# An antibody Fv against ferrous iron transport protein A

The target, ferrous iron transport protein A from Clostridia: MRHIEKECTLNRLANGESGVVERIELTGRTKRRLIEMGITPGTQVYVRKRAPLGDPIEIMLRGYTLTIRGEDAMHIHVKGGDR

The starting Fv, numbered sequentially along each chain: VH: EVQLVQSGAEVKKPGASVKVSCKASGYTSDEYLIYWVRQAPGQGLEWIGEILPLIGKTNFNEKFKSRATLTVDTSTSTAYLELSSLRSEDTAVYYCARGDIMEYWGQGTLVTVSS VL: DIQMTQSPSSLSASVGDRVTITCKASQNIFNLLAWFQQKPGKAPKGLIRSAKTLESGVPSRFSGSGSGTDFTLTISSLQPEDFATYYCQQNANLPLTFGQGTKVEIK

The two are predicted to dock like this:
């Protein structure tokens, strides 16, 4: 059995933190859109910055810089960021 | 536990094609990428490309894009790498990998290209 | 493409030695670096992700450090099972690229 690392949602990562996507707790078109943008389980994301109100969030993923809404990010579970 | 079992070694002539299979057993998810990586004898690791089974999206190292095809048969949990127009420098062990940042690896498939 | 340059290419060490391997990226990759171990005839095995995070089941004698372009893998007290080739890999840009490898041999 693999040890469970600390898990949180993408919107809770601080600027300069990264995590590995574990699952997306959304369904339908919204989930598909996130996956098509490259946000898939097992991939690493890095938070560059966020707007003053904490939304949207700018992330780096596999050669892309993406912005993602906080309301979508709260359903993206990530594990194992740096400390 | 995920296990990845690859097809057996192949010997090919220049100009031919090869198709390497990678069958997953145990827990699997169509949402995880399947990576393909190769290693020439005595050399380092080289990323060929990847496929996301859920939607069939692929990304390739430009070096291979014109000659490589990645497919998945979800009914058998088997991924395939096909490489065409083989040259002697394509002689390598070909690996599939899956999970968190290449967490699980197949055993490798030696492809030898010689005249 | 991001070039990853490891040094040294090989080293000889004794059991109990502290071993340090470096990896330099040709451009900023933030902390998006992984380390892999490969023994002869085997597939690579993940050691570290995000520059510093140990993969599950990896002994605590392995540690990673660095950010930006300069990264280090350290084995604090080398064990017999640690004689292998080590690769760094960046996951900041496609294509994913690996360093050339560092072979750690018994002295």
């Amino acid at each position: 059995m693999r040890h469970i690392e600390k898990e949180c949602t993408l919107n809770r990562l601080a600027n300069g933190e990264s995590g590995v996507v574990e699952r997306i707790e959304l369904t339908g078109r919204t989930k598909r859109r996130l996956i098509e943008m490259g946000i898939t389980p097992g991939t690493q994301v890095y938070v560059r910055k966020r707007a003053p109100l904490g939304d949207p969030i700018e992330i780096m993923l596999r050669g892309y810089t993406l912005t993602i809404r906080g309301e979508d990010a709260m359903h993206i579970h990530v594990k194992g960021g740096d400390r | 536990e995920v296990q990845l079992v690859q097809s057996g070694a192949e010997v090919k002539k220049p100009g031919a094609s090869v198709k390497v299979s990678c069958k997953a057993s145990g827990y699997t998810s169509d949402e995880y990428l399947i990576y393909w990586v190769r290693q020439a004898p005595g050399q380092g690791l080289e990323w060929i490309g990847e496929i996301l089974p859920l939607i069939g999206k692929t990304n390739f190292n430009e070096k291979f894009k014109s000659r490589a095809t990645l497919t998945v048969d979800t009914s058998t949990s088997t991924a395939y790498l096909e490489l065409s127009s083989l040259r002697s420098e394509d002689t390598a062990v070909y690996y599939c990998a899956r999970g968190d940042i290449m967490e699980y690896w197949g055993q490798g498939t030696l492809v030898t290209v010689s005249s | 493409d991001i070039q990853m340059t490891q040094s040294p290419s090989s080293l000889s060490a004794s059991v109990g030695d502290r071993v340090t391997i470096t990896c330099k990226a040709s451009q900023n990759i933030f902390n998006l670096l992984a380390w892999f171990q490969q023994k002869p005839g085997k597939a690579p095995k993940g050691l570290i992700r995000s520059a510093k995070t140990l993969e599950s089941g990896v002994p605590s004698r392995f540690s990673g450090s660095g950010s930006g372009t300069d990264f280090t893998l350290t084995i604090s007290s080398l064990q017999p099972e640690d004689f292998a080739t080590y690769y760094c890999q960046q996951n900041a840009n496609l294509p994913l690229t690996f360093g050339q490898g560092t072979k750690v041999e018994i002295k």

Every structure and binding outcome here is computed, and none has been measured.

## CDR-L2 and the heavy-chain loops

Does L:E55Q improve predicted affinity? (H: and L: mark the binder's heavy and light chains; unprefixed residues are the target's.)

Result: Yes, predicted affinity improves, and this variant becomes the working design. Neither side chain at this CDR-L2 position touches the target steadily. L:N91 gains a hydrogen bond to Q44, while L:N31 leaves Y46 and L:S50 loses its bond to S18, so the contacts offer no clear explanation.

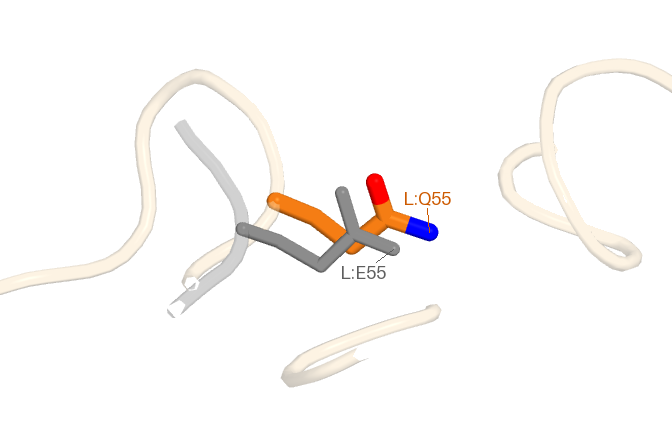
L:E55Q, with no target residue near enough to draw; close-ups show old side chains gray, new ones orange and target residues blue. Here and below, any dashes link polar atoms that lie close in one sampled model; only those that persist from model to model count as bonds in the text.

Does H:E31F + H:N59G + H:G99P + H:D100H make the binder bind better in the model?

Result: No, it is predicted to bind worse. The salt bridges from H:E31 to K31 and H:D100 to K79 disappear, as does H:I101's backbone hydrogen bond to G42. H:H100 rests on Q44 instead, and the other new residues make no steady contact. Lost charge pairing is a plausible cause, though no mutation is isolated.

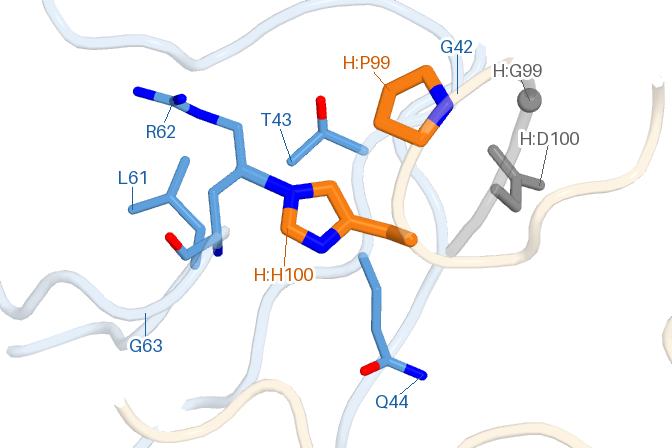
H:D100H and H:G99P near G42, Q44 and R62, with the old binder laid onto the new pose.

Is the H:D100Y variant predicted to bind more tightly than the working design?

Result: No, predicted binding is far weaker, with no reliable pose. In CDR-H3, the aspartate lies against V20 and pairs with K79, both on target strands. Tyrosine is bulkier and uncharged, which suggests this site needs a small acid.

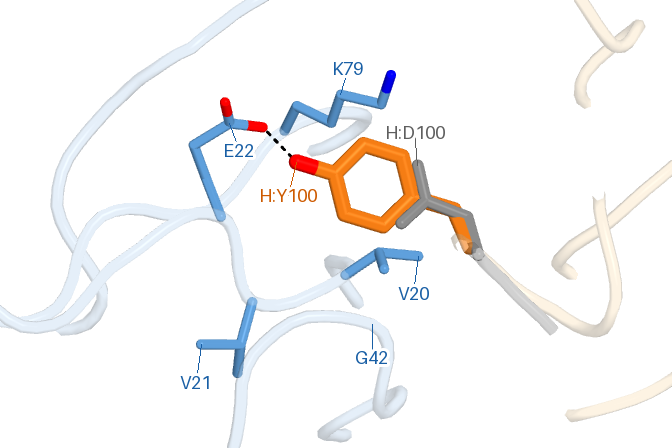
H:D100Y with V20, E22, G42 and K79.

Would the H:L54I variant be expected to bind less well than the working design?

Result: No, about as well, and it is not adopted. Leucine and isoleucine at this CDR-H2 position both just graze I35 on the target's helix, so moving the side-chain branch seems to matter little.

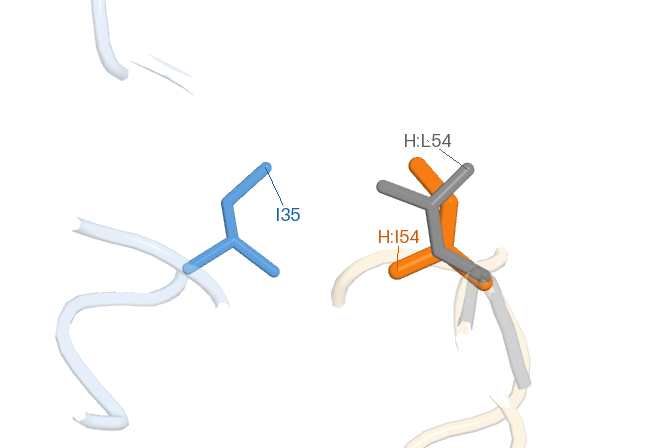
H:L54I beside I35.

Does H:L33Y tend to improve or spoil modelled binding?

Result: It tends to improve it, and joins the working design. In CDR-H1, leucine touches T43, whereas tyrosine lies against R62 in a target loop. Neighbouring H:Y35 gains a hydrogen bond to R62. Aromatic rings pair well with arginine's flat, charged end, which may outweigh the loss of hydrogen bonds to the backbone of E36, G42 and G63.

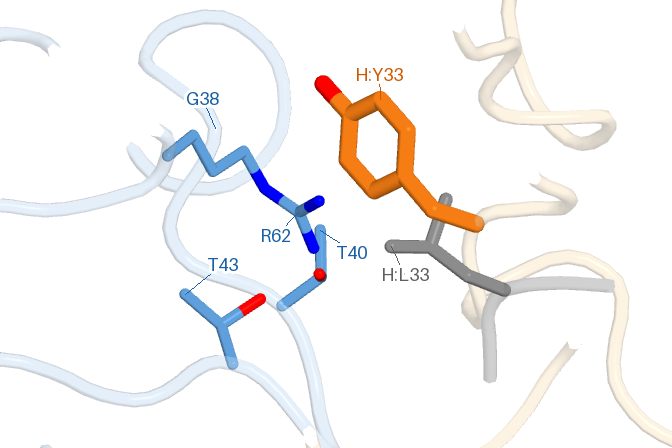
H:L33Y with T40, T43 and R62.

## Along the target's strands

Does L:T53N improve predicted affinity?

Result: No, predicted affinity is steady, and threonine stays. This CDR-L2 residue goes from brushing E5 to brushing G80 and D82, apparently too lightly to matter.

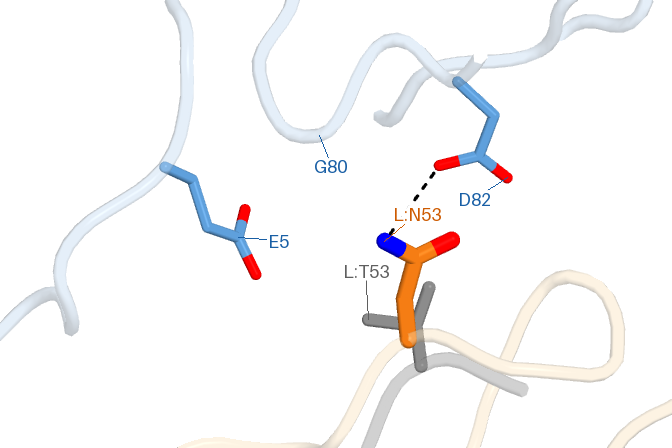
L:T53N with E5, G80 and D82.

Does H:I101V + L:F30Y make the binder bind better in the model?

Result: Yes, predicted binding goes up, and both mutations are carried forward. H:V101 keeps the contact with Q44 and restores the backbone hydrogen bond to G42, perhaps because a smaller side chain lets CDR-H3 settle closer. In CDR-L1, L:Y30 still covers Y46 and M60 but leaves R48. Their contributions cannot be separated.

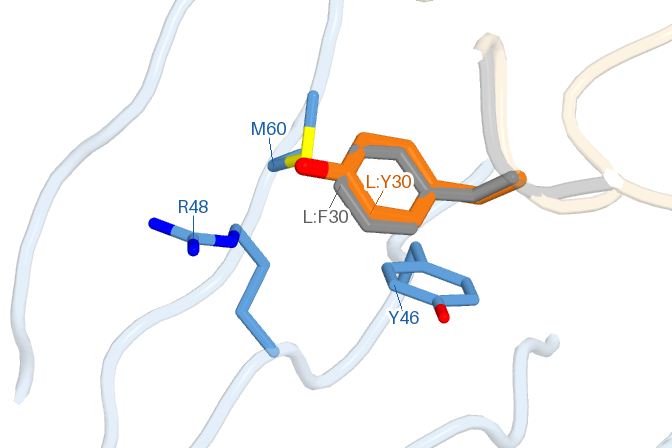
L:F30Y with Y46, R48 and M60.

## The target's helix and R62 loop

Is the H:Y32I + L:L94I variant predicted to bind more tightly than the working design?

Result: No, predicted binding is weaker. H:Y32 spans P41 and G42, but isoleucine reaches only P41. In CDR-L3, L:I94 keeps leucine's packing and backbone hydrogen bond with G63. The lost ring may be responsible, although contacts with the helix and R62 also shift and neither mutation is tested alone.

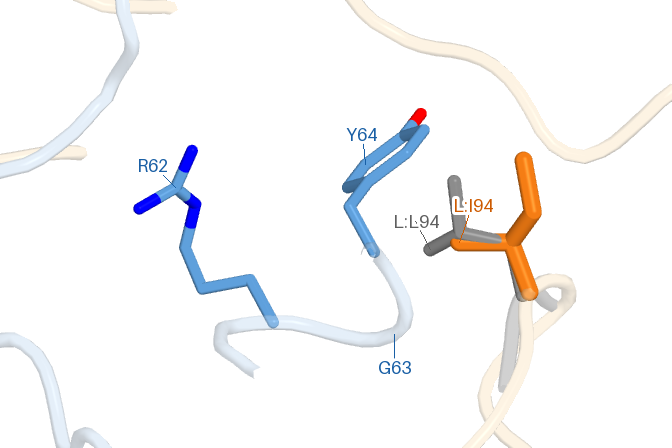
L:L94I with R62, G63 and Y64.

Would the H:I55L variant be expected to bind less well than the working design?

Result: No, about as well, so it is not adopted here. Isoleucine lies against E36, and leucine reaches I35 too, but the extra hydrophobic contact brings no clear gain.

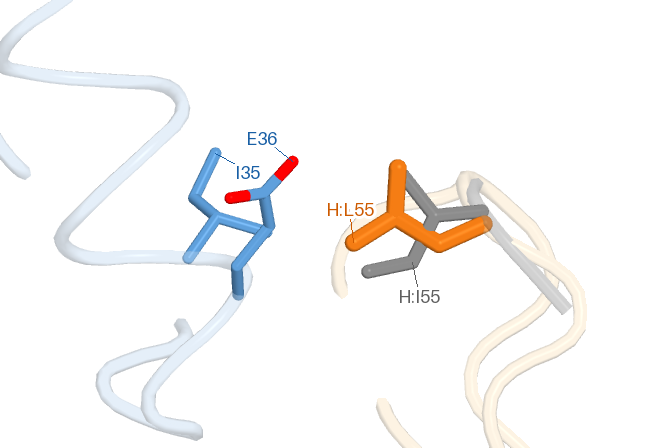
H:I55L with I35 and E36.

Does L:L94D tend to improve or spoil modelled binding?

Result: It seems to do neither, and leucine stays. Aspartate trades the G63 contacts for a salt bridge to R62, while H:Y33 and H:Y35 lose their hold on that arginine. The new charge pair may simply replace what it displaces.

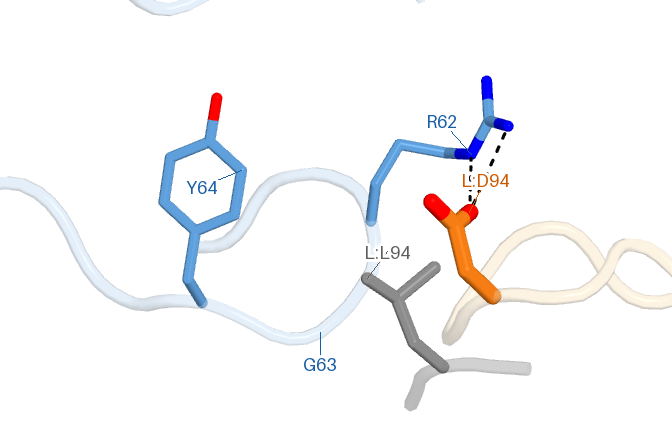
L:L94D with R62, G63 and Y64.

Does H:I55L + H:K57M + L:R49I + L:L94H improve predicted affinity?

Result: Yes, predicted affinity improves, and the whole set enters the working design. H:L55 touches I35 and E36, and H:M57 lies against E36 as lysine did. In the framework, L:I49 gives up arginine's salt bridge to E5 and only skims V20 and Q44. L:H94 contacts both R62 and G63 and hydrogen bonds to R62's backbone, leaving the heavy-chain tyrosines in place. That fit may help, but credit belongs to the set; H:I55L alone made no clear difference.

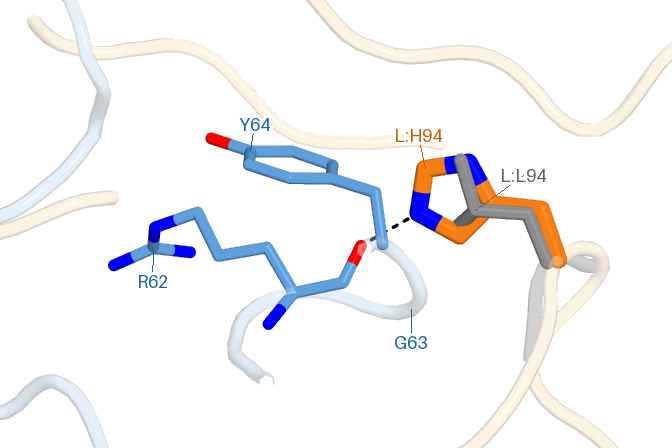
L:L94H with R62, G63 and Y64.

## CDR-L2, CDR-H1 and the surrounding loops

Does L:T53G make the binder bind better in the model?

Result: No, predicted binding stays about the same, and the working design is unchanged. Threonine grazes G80 and glycine grazes G81. As with asparagine, the side chain here seems to contribute little.

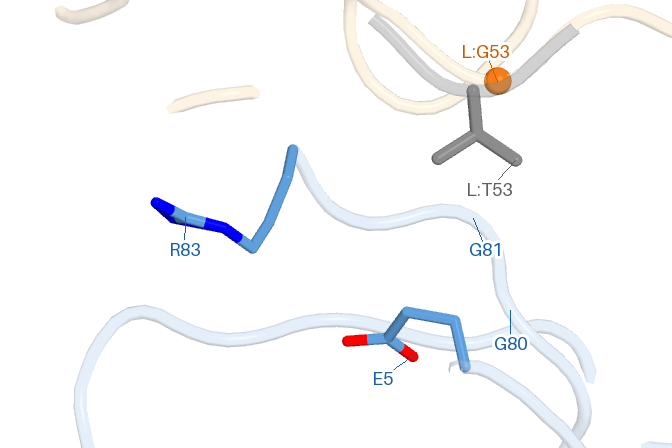
L:T53G with E5, G80 and G81.

Is the H:Y32F + H:Y33H variant predicted to bind more tightly than the working design?

Result: No, predicted binding is weaker. H:F32 keeps P41 and G42, and H:H33 touches and hydrogen bonds to both T40 and R62. However, H:Y35 loses its hydrogen bond to R62, and L:H94 no longer rests against it. The new bonds may not repay that disturbance, though either mutation could be responsible.

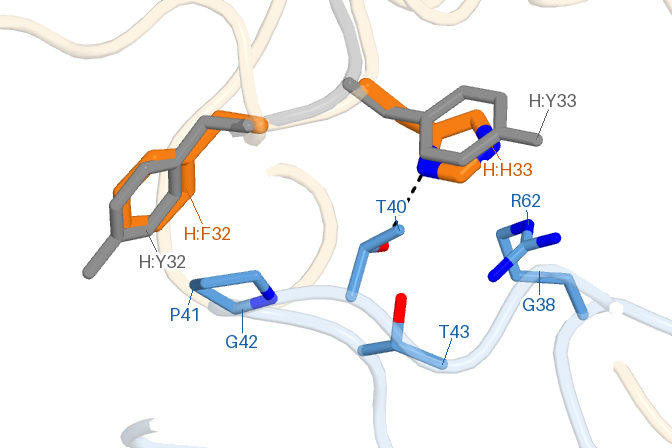
H:Y33H and H:Y32F with T40, P41, G42 and R62.

Would the H:Y32F + H:L54R + L:N31Y + L:S50D variant be expected to bind less well than the working design?

Result: Yes, far less well, and no dependable pose emerges. In the working design, L:N31 and L:S50 hydrogen bond to S18, with L:S50 also bonding to Q44. A large ring and a charge may fit poorly there, as may arginine replacing H:L54 against hydrophobic I35. The individual effects, including that of H:Y32F, are unresolved.

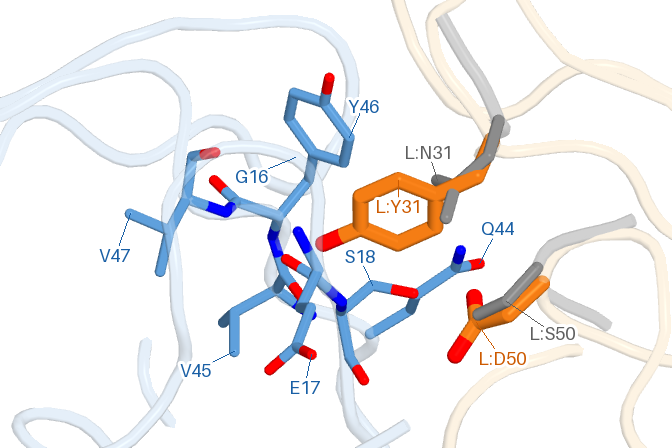
L:N31Y and L:S50D near S18, Q44 and Y46, with the variant laid onto the earlier design's pose.

Does H:E31H tend to improve or spoil modelled binding?

Result: It tends to spoil it. Histidine keeps the contact with P41 but loses the salt bridge to K31 on the helix, and contacts around R62 shift. This single mutation suggests that the glutamate's charge pair matters.

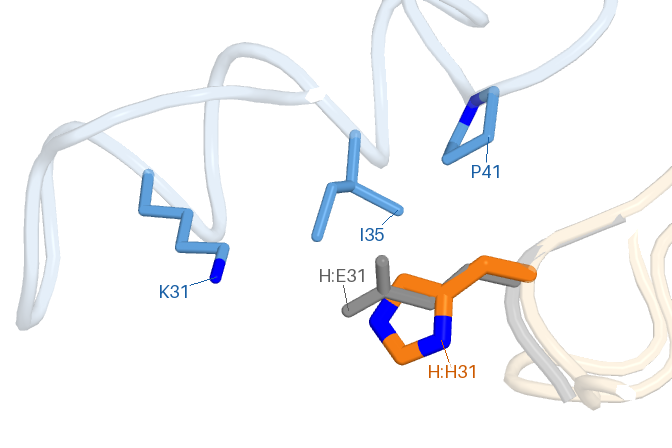
H:E31H with K31, I35 and P41.

Does H:L54G + H:D100W improve predicted affinity?

Result: No, predicted affinity drops sharply. Glycine abandons I35. Tryptophan spreads over V20, K79 and R83 but cannot form the salt bridge. Both may cost something, and the outcome agrees with the other rings tried in place of H:D100.

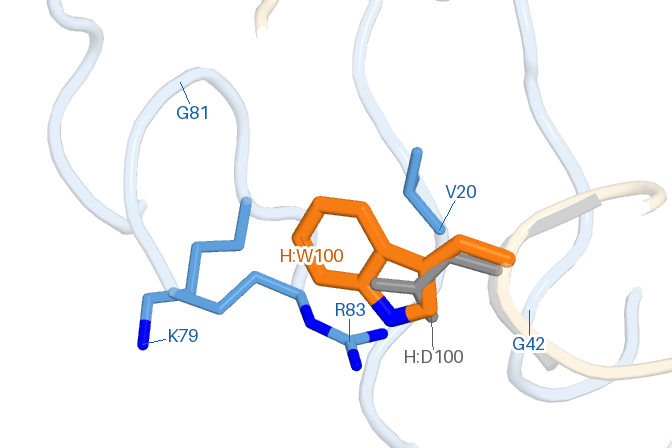
H:D100W with V20, K79 and R83.

Does H:E31D + H:L52I + H:N59D + L:S50E make the binder bind better in the model?

Result: No, it is predicted to bind far worse, and its pose is uncertain. H:D31 keeps the charge but has less reach toward K31, H:I52 reshapes the side chain that meets T40, and H:D59 adds charge where asparagine skims R62 and Y64. L:E50 again puts an acid where serine bonds to S18 and Q44. Any of these could contribute.

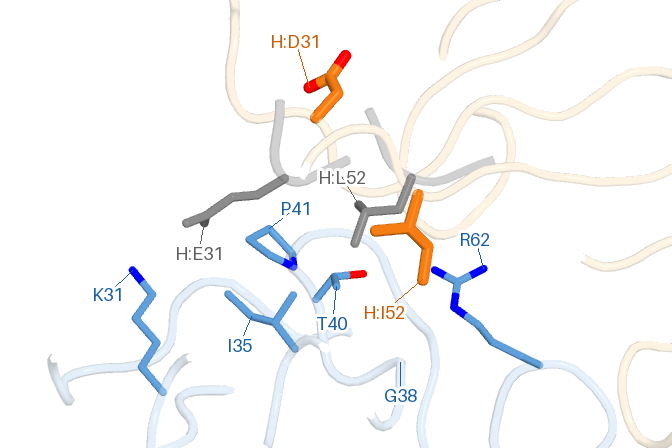
H:E31D and H:L52I near K31, T40 and P41, with the variant laid onto the earlier design's pose.

## What the target wants

The best design carries H:L33Y + H:I55L + H:K57M + H:I101V + L:F30Y + L:R49I + L:E55Q + L:L94H. It is predicted to bind far better than the starting Fv, with a confidently modelled interface.

Its sequence: VH: EVQLVQSGAEVKKPGASVKVSCKASGYTSDEYYIYWVRQAPGQGLEWIGEILPLLGMTNFNEKFKSRATLTVDTSTSTAYLELSSLRSEDTAVYYCARGDVMEYWGQGTLVTVSS VL: DIQMTQSPSSLSASVGDRVTITCKASQNIYNLLAWFQQKPGKAPKGLIISAKTLQSGVPSRFSGSGSGTDFTLTISSLQPEDFATYYCQQNANHPLTFGQGTKVEIK

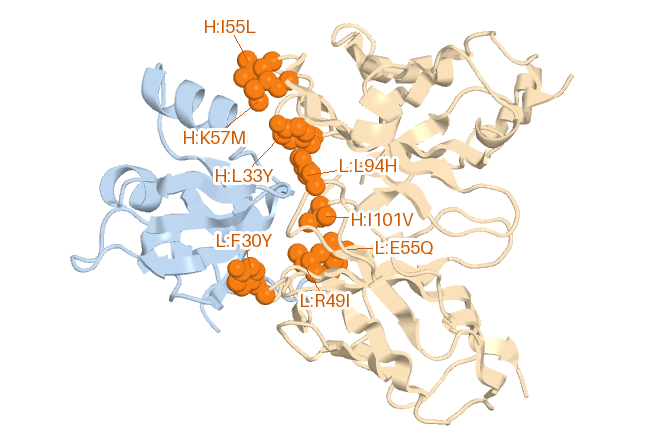
The whole final complex, with the target pale blue, the binder pale orange and side chains that differ from the start as orange spheres.

The predictions favor acids facing the target's lysines: H:D100 at K79 and H:E31 at K31. Around R62, they favor tyrosines at H:33 and H:35 alongside the H:E50 salt bridge, with L:H94 reaching the loop's backbone.

Elsewhere, the favored design sets hydrophobic H:L52, H:L54, H:L55 and H:M57 against T40, I35 and E36. H:Y32 covers P41 and G42, compact H:V101 bonds to G42's backbone, and L:Y30 and L:L32 cover Y46 and M60. Small polar L:N31, L:S50 and L:N91 supply hydrogen bonds to S18 and Q44. Support for these choices comes largely from modelled contacts and combined mutations, so it is less direct. The predictions also prefer glutamine at L:55, for unclear reasons, and are indifferent among the residues tried at L:53.

Above all, they argue against replacing H:D100 or H:E31 with a ring. More tentatively, they disfavor acids at L:50, replacing H:Y32, and arginine or glycine at H:54.